# Fitting a minibinder to a histidine phosphatase

How does a small protein grip a surface where greasy side chains lie among charged ones? It must bury the first kind, accommodate the second and find partners for backbone hydrogen bonds. That is the problem posed by this site on a histidine phosphatase family protein from Bacillales.

The target sequence: MKILLIRHGQSEADLLNVHEGSADFPLTEEGVLQAEKMAKRVKAEIPPNIIWASTFKRARKTASILAETVGCPIHYLPELREHDNGDMAGKPLEVVEFPRHLLPHEKFGGYGESAIEFRSRGEHIFSYIKNASKEYNTIAIVTH

The starting 78-residue minibinder: QEEFDLSAQFLFYVELIPNEFLGNSNLVIVAIEAVIDDDTRIYRIKFSNGRKVKIEMSPDGVILIDFDSDEEFEEIDQ

Predicted starting complex, target first:
Amino acid sequence: MKILLIRHGQSEADLLNVHEGSADFPLTEEGVLQAEKMAKRVKAEIPPNIIWASTFKRARKTASILAETVGCPIHYLPELREHDNGDMAGKPLEVVEFPRHLLPHEKFGGYGESAIEFRSRGEHIFSYIKNASKEYNTIAIVTH
Amino acid sequence: QEEFDLSAQFLFYVELIPNEFLGNSNLVIVAIEAVIDDDTRIYRIKFSNGRKVKIEMSPDGVILIDFDSDEEFEEIDQ
Repeated sequence: MKILLIRHGQSEADLLNVHEGSADFPLTEEGVLQAEKMAKRVKAEIPPNIIWASTFKRARKTASILAETVGCPIHYLPELREHDNGDMAGKPLEVVEFPRHLLPHEKFGGYGESAIEFRSRGEHIFSYIKNASKEYNTIAIVTH
Repeated sequence: QEEFDLSAQFLFYVELIPNEFLGNSNLVIVAIEAVIDDDTRIYRIKFSNGRKVKIEMSPDGVILIDFDSDEEFEEIDQ
């Protein structure tokens, strides 16, 4: 089996220098061009049989471009979303510092996900994908 | 935030490893080779069961994890 782990193209958050996380920023025009170039290369070299993608706009758009180019099905999974950073989402990097001292059970941004919660849903969704992909030789996972 | 996002991209998630690759034994890394080829980072990892994985990190944001690799490489004692 071959697995492609694919990051989405440039998002508007990258240009704004803000925390992204659970903030649902779309791709920039450059981000769309990046996804198109990536999709052409992937089709030529390592075409996936199936795509699993995060539900955020930036990942949805990247995955849809890949699927249209390759000609394979997509499944969208909320558990492939970026870590939920709670109240940090969308705030300037220069104003809100990344918390370095949270214990594993403590939630980011007050109401976001703890490290344990994030790891737990990651393990669940990768286990699901593995079982659902038994008959495929090459899969793509479009995430963050 | 970067620490959480990057950690999801590696093989240490047991759920990504194909069942046929794991077998019935504990896996120990016995060799690692790392190469840079035209801005692509390539890792070749050999496990104690004789199986190999190749990881290619391409500049366009694609990470290929190839569990079917049988490429030769020099062993590095750990």

Every structure and outcome here is a computer prediction, and none is measured. At the start, the binder's fourth strand pairs with the target's first, while its first helix lies near target Phe126. Each variant adds substitutions to the best design so far, the incumbent, and is compared with it.

## Q1L+V62I

What does Q1L+V62I do to predicted affinity? It lowers it. Leucine at the binder's tip cannot keep Gln1's hydrogen bond to target Glu82. On the pairing strand, Val62 touches target Leu4, Ile6 and Met38, but the larger isoleucine keeps only Met38 as the pose shifts. Either loss could matter.

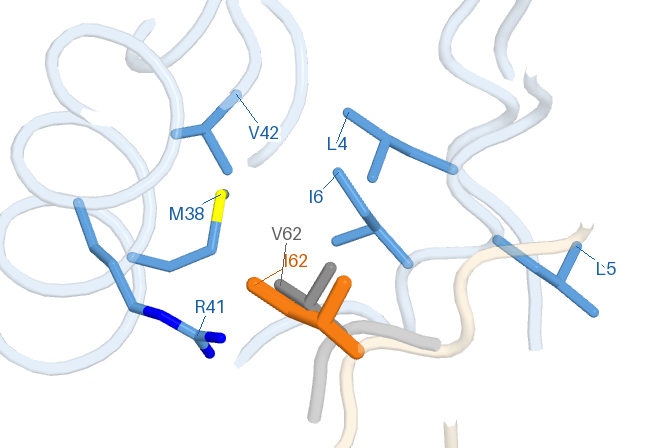
V62I near target Leu4, Ile6 and Met38, with the old side chain gray, the new one orange and target residues blue. Here and below, any dashes link polar atoms that lie close in one sampled model; a bond that most other predictions lack is treated as absent in the text.

## Q9L+L16F

What consequence does Q9L+L16F have for modelled binding? Essentially none. Binder position 9 trades a hydrogen bond to the backbone of target His144 for packing against Arg119 and Gly122. Phe16 loses leucine's hold on target Ile3 and Phe126, but new hydrophobic contacts elsewhere may compensate. The incumbent stays.

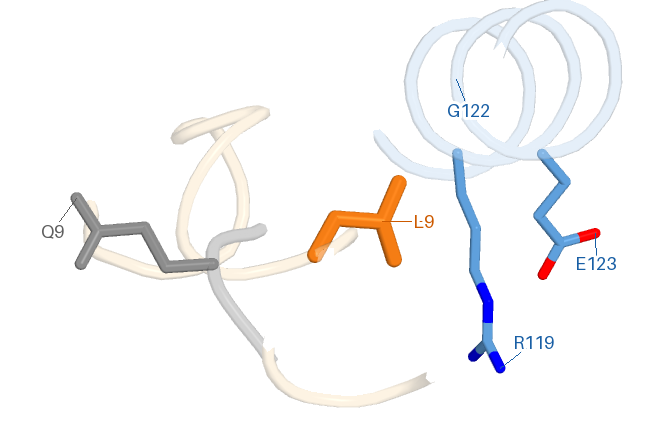
Q9L near target Arg119, Gly122 and Glu123, with the old binder overlaid on the new pose.

## L16W+L64F

With L16W+L64F, would the binder be expected to hold more firmly? No, less firmly. Trp16 in the helix keeps target Phe126 but loses Ile3, while Phe64 on the strand adds target Lys2 to Leu4 and Ile46. The pose moves, perhaps to make room for the rings.

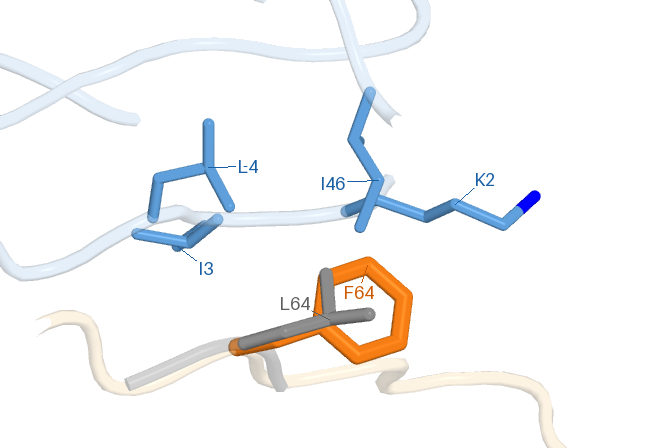
L64F beside target Lys2, Leu4 and Ile46.

## E2N+V28E

Does E2N+V28E improve predicted binding, or is it a liability? Neither. Binder Glu2 only grazes target Phe98, and Asn2 has no lasting partner. Position 28 has none before or after, so these loop substitutions probably have little to act on.

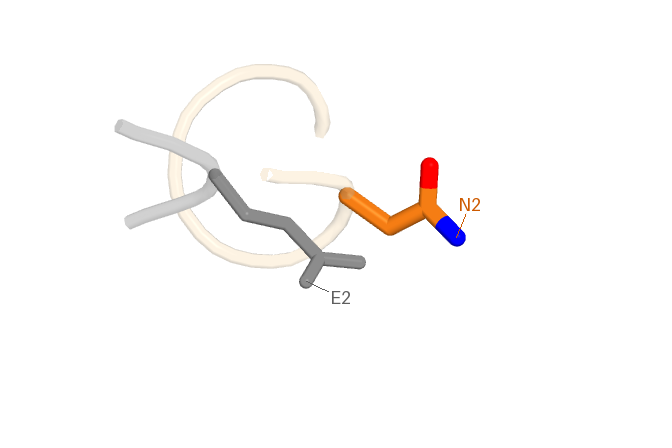
E2N, with the old binder overlaid on the new pose and no target residue near enough to draw.

## Q1D+F67W

How does Q1D+F67W affect computed affinity? It lowers it. Binder Asp1 gives up the hydrogen bond to target Glu82. Just past the pairing strand, Trp67 retains its backbone bond to target Met1 but packs only against Ile3, and neighboring Asp68 loses its own bond to Met1. Tryptophan may be too bulky here.

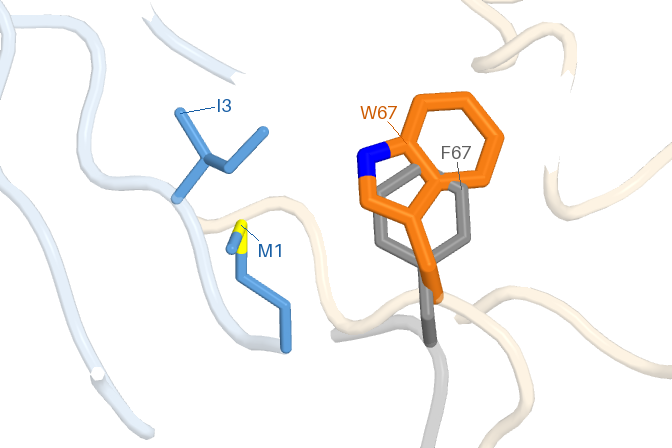
F67W beside target Met1 and Ile3.

## E15Q+D66R

What follows for predicted binding from E15Q+D66R? It becomes weaker. Binder Gln15 removes a negative charge near target Glu123, but also loses the packing against Glu123, Phe126 and Ser127. Arg66 reaches target Leu4 and Ile46 while bringing positive charge close to Lys2. The binder adopts a different pose, which makes blame hard to assign.

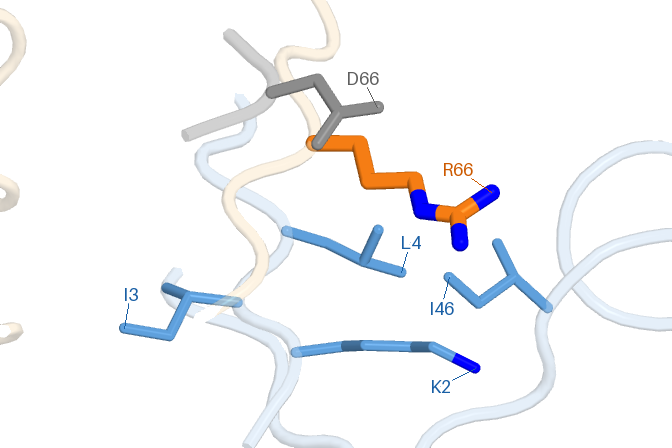
D66R near target Lys2, Leu4 and Ile46, with the old binder overlaid on the new pose.

## E15R+D66Y

Would E15R+D66Y give a firmer modelled grip? No, a looser one. Binder Arg15 could in principle pair with target Glu123, yet finds no stable partner. Tyr66 rests against target Lys2, as aspartate does. The pose shifts, and binder Leu16 and Val62 lose target Ile3 and Leu4 respectively, a plausible cost.

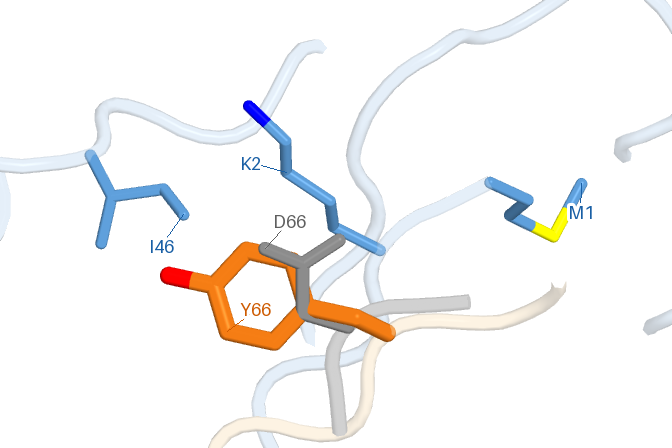
D66Y near target Met1, Lys2 and Ile46.

## Q1W+E15R

Is Q1W+E15R a predicted help or a liability? It is neutral. Binder Trp1 exchanges the bond to target Glu82 for packing against Gln34, and Arg15 again goes unpartnered. Binder Phe21 takes over target Ile3 from Leu16. Arginine at 15 is thus tolerable in some company, though the incumbent remains.

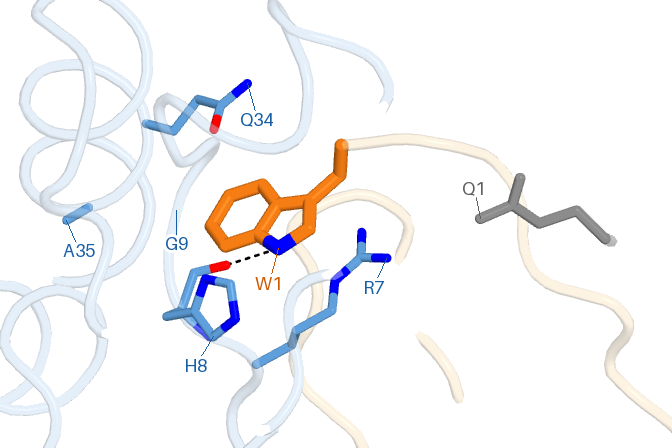
Q1W near target Arg7 and Gln34, with the old binder overlaid on the new pose.

## D66S+D68E

What does D66S+D68E do to expected affinity? Nothing meaningful. Binder Ser66 only brushes target Met1 and Lys2, and Glu68 loses aspartate's hydrogen bond to Met1 and salt bridge to Lys2. New helix contacts with target Gly122, Glu123 and Thr143 may offset this.

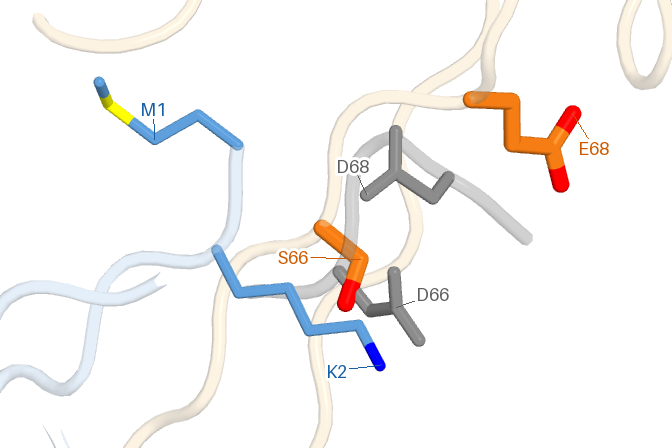
D66S+D68E beside target Met1 and Lys2.

## D5G+F67L

What consequence does D5G+F67L have for predicted binding? It becomes stronger. Glycine removes binder Asp5's negative charge from beside target Glu82 and allows a more flexible loop. Leu67 preserves phenylalanine's contacts with target Met1 and Ile3. In the shifted pose, binder Gln9 bonds to the backbones of target Arg81 and His83.

Relieved repulsion is a tempting explanation, but neither substitution is tested alone. This variant becomes the incumbent, and both carry forward.

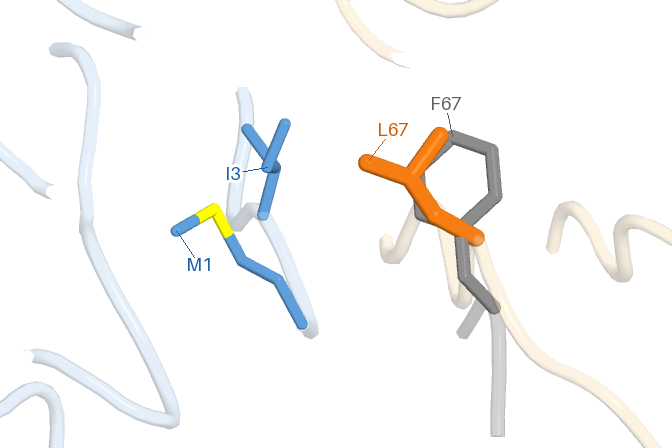
F67L beside target Met1 and Ile3.

## E20Q+D60E

With E20Q+D60E, is the binder predicted to hold tighter? No, less tightly. Binder Glu20 now lies against target Glu123 and Phe126. Glutamine keeps that packing without the like charge, but the backbone bond to target Lys130 disappears. Loop residue Glu60 retains aspartate's salt bridge to target Arg41 and loses Met38. Removing a like charge evidently guarantees nothing.

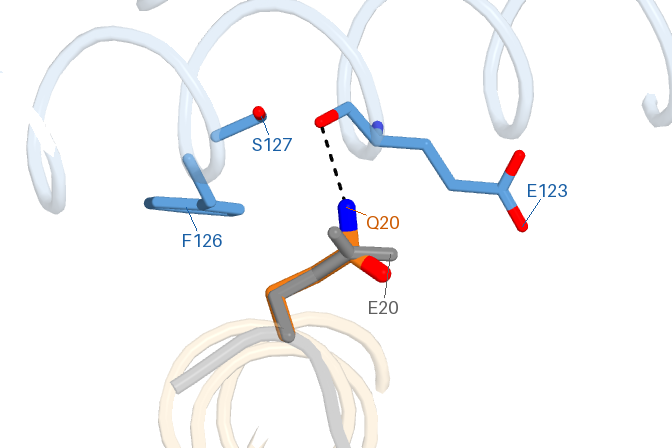
E20Q near target Glu123, Phe126 and Ser127.

## Y13W+E20R

Does Y13W+E20R help modelled binding or hinder it? It hinders it. Binder Trp13 keeps tyrosine's neighbors, target Leu5, Phe118, Phe126 and Thr143, adding Gly122 and a hydrogen bond to Thr143. Arg20 forms a salt bridge with target Glu123 but leaves Phe126, and binder Ser58 loses its bond to Arg41. With such apparent gains, the contacts do not readily explain the decline.

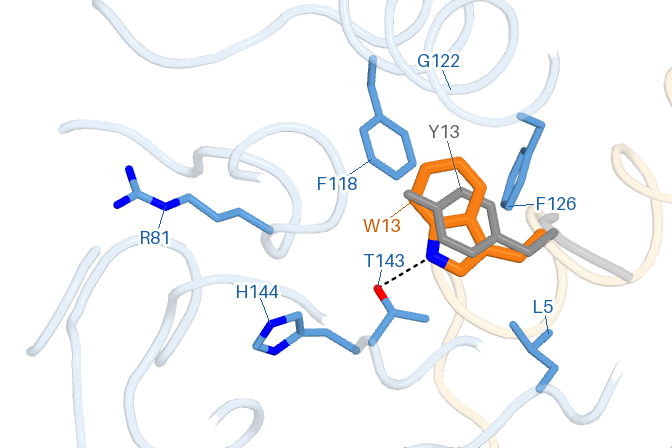
Y13W among target Leu5, Phe118, Gly122, Phe126 and Thr143.

## Q9E+F10M

Where does Q9E+F10M leave predicted affinity? About where it was. Binder Glu9 keeps the bond to target His83, loses that to Arg81 and puts negative charge near Glu82. Met10 retains phenylalanine's packing on target Leu5, Ile6, Arg7 and His144, though not Thr143. The two could be harmless or could cancel, and neither is kept from this variant.

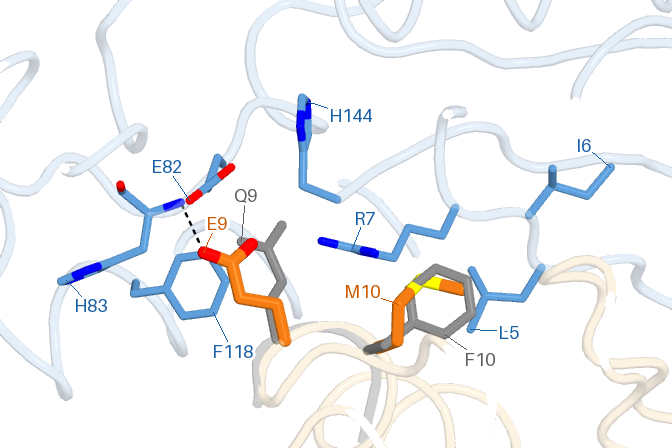
Q9E+F10M near target Leu5, Arg7, Glu82, His83 and His144.

## E20D+I65L

What happens to computed binding with E20D+I65L? It weakens. The shorter binder Asp20 no longer reaches target Glu123 or Phe126, and neighboring Phe21 loses Ile129 and Ile139. Leu65 preserves the backbone pairing with target Ile3. The visible damage lies along the helix, although either substitution could cause it.

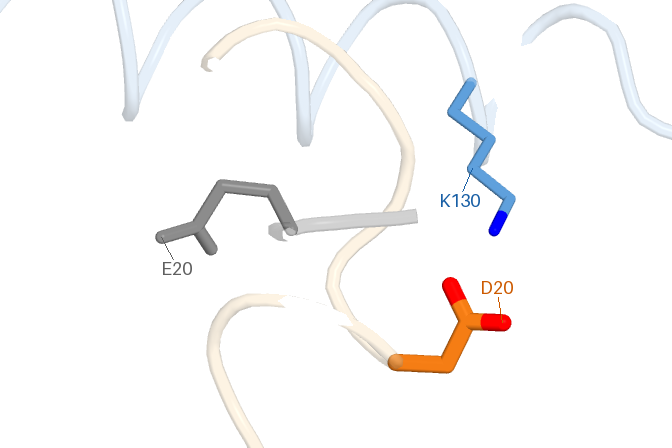
E20D near target Lys130, with the old binder overlaid on the new pose.

## F10M+S58A

Would F10M+S58A make the predicted hold firmer? Yes, firmer. Binder Met10 again trades a rigid ring for a flexible chain along target Leu5, Ile6 and Arg7. Ala58, on the third strand, cannot keep serine's hydrogen bond to target Arg41, but binder Asp60 now packs against that arginine, and Ser7 against Arg7.

Better seating may outweigh the lost hydrogen bonds, which include binder Glu20's to target Lys130. Both substitutions enter the new incumbent, with the credit undivided.

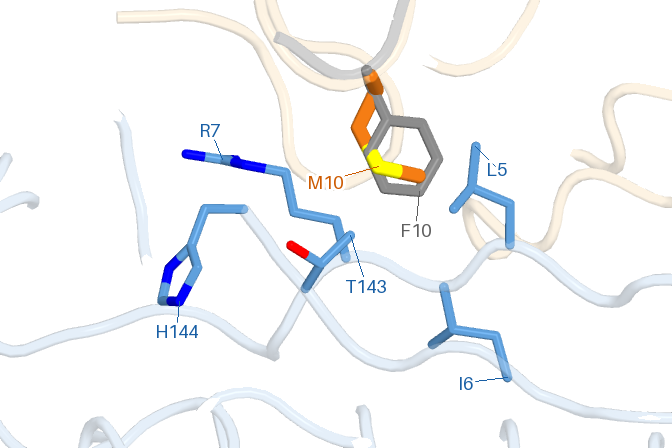
F10M beside target Leu5, Ile6, Arg7, Thr143 and His144.

## Q1I+F12D

Is Q1I+F12D an asset or a liability for modelled binding? Neither. Binder position 1 goes from glancing contact to none that lasts. Asp12 surrenders most of phenylalanine's packing on target Phe118 and Arg119, while Gln9 gains a bond to target Thr143. The ring seems dispensable here, but the incumbent stands.

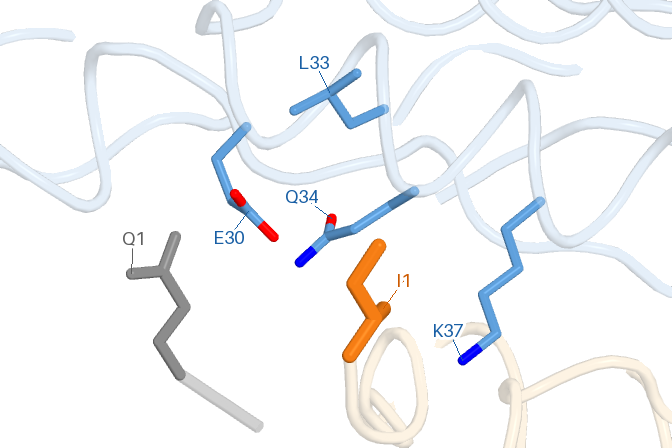
Q1I near target Glu30, Leu33, Gln34 and Lys37, with the old binder overlaid on the new pose.

## S7P+Q9E

What does S7P+Q9E do to predicted affinity? It lowers it. Binder Pro7 still touches target Arg7 but has no donor to replace serine's bond to the His144 backbone. Glu9 again loses target Arg81 and sits near Glu82. Its earlier pairing was neutral, which casts suspicion on proline without isolating it.

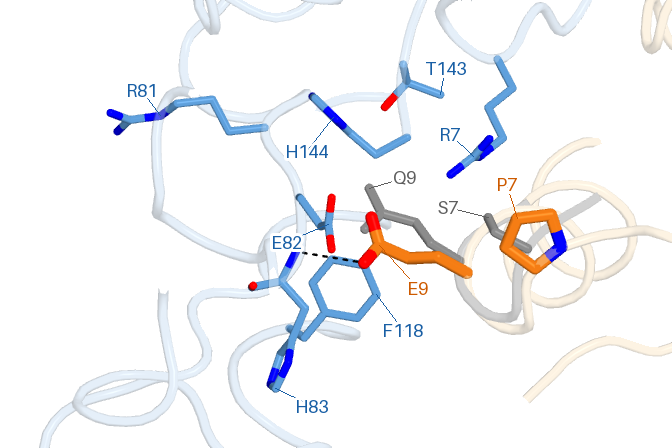
S7P+Q9E near target Arg7, Arg81, Glu82, His83 and His144.

## M10I+L16Y

What consequence does M10I+L16Y have for expected binding? It becomes weaker. Binder Ile10 keeps target Leu5 and Arg7 but loses Ile6 and His144. Tyr16 keeps target Glu123 and Phe126 but loses Gly122. Binder Tyr13 and Phe21 also shed packing, suggesting that the branched chain or the larger ring unsettles the helix.

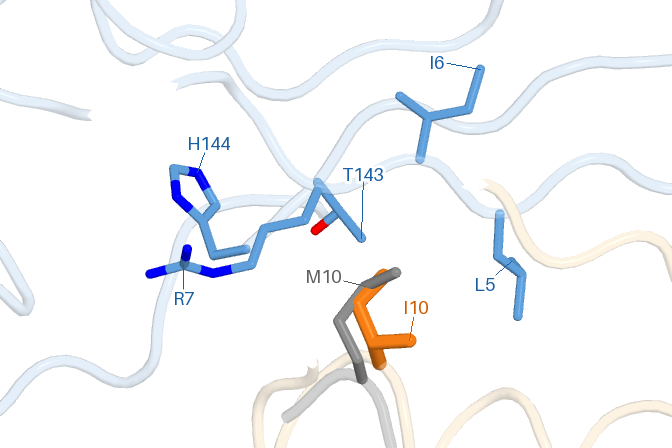
M10I beside target Leu5, Ile6, Arg7, Thr143 and His144.

## The resulting design

The best design carries D5G+F10M+S58A+F67L. Its modelled interface is confident, and it is predicted to bind far better than the starting design.

Its sequence: QEEFGLSAQMLFYVELIPNEFLGNSNLVIVAIEAVIDDDTRIYRIKFSNGRKVKIEMAPDGVILIDLDSDEEFEEIDQ

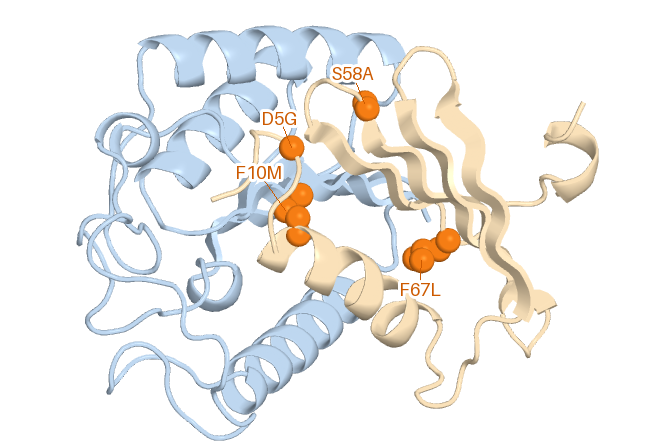
The final complex, with the target pale blue, the binder pale orange and the changed side chains as orange spheres.

## What the target wants

The predictions favor a paired strand beside a closely fitted helix. Binder Ile63, Ile65 and Leu67 bond backbone to backbone with target Leu5, Ile3 and Met1. Modest aliphatic side chains, Val62 and Leu64, cover target Leu4, Ile6, Met38 and Ile46, and acidic Asp60 meets Arg41.

Along the binder's helix, they favor flexible Met10 by target Leu5 and Ile6, aliphatic Leu16 and Ile17 against Phe126, and aromatic Tyr13 and Phe21 on the surrounding hydrophobic surface. Binder Ser7 and Gln9 supply hydrogen bond donors to the target backbone at His144, Arg81 and His83. Glu20 reaches target Phe126 despite nearby Glu123, and every variant replacing it fares worse.

The models give reason to avoid an acid at binder position 5, proline at 7, arginine or tyrosine at 66, and larger rings at 13, 16, 64 or 67. Because the substitutions all come in pairs, these preferences remain inferences about any single position.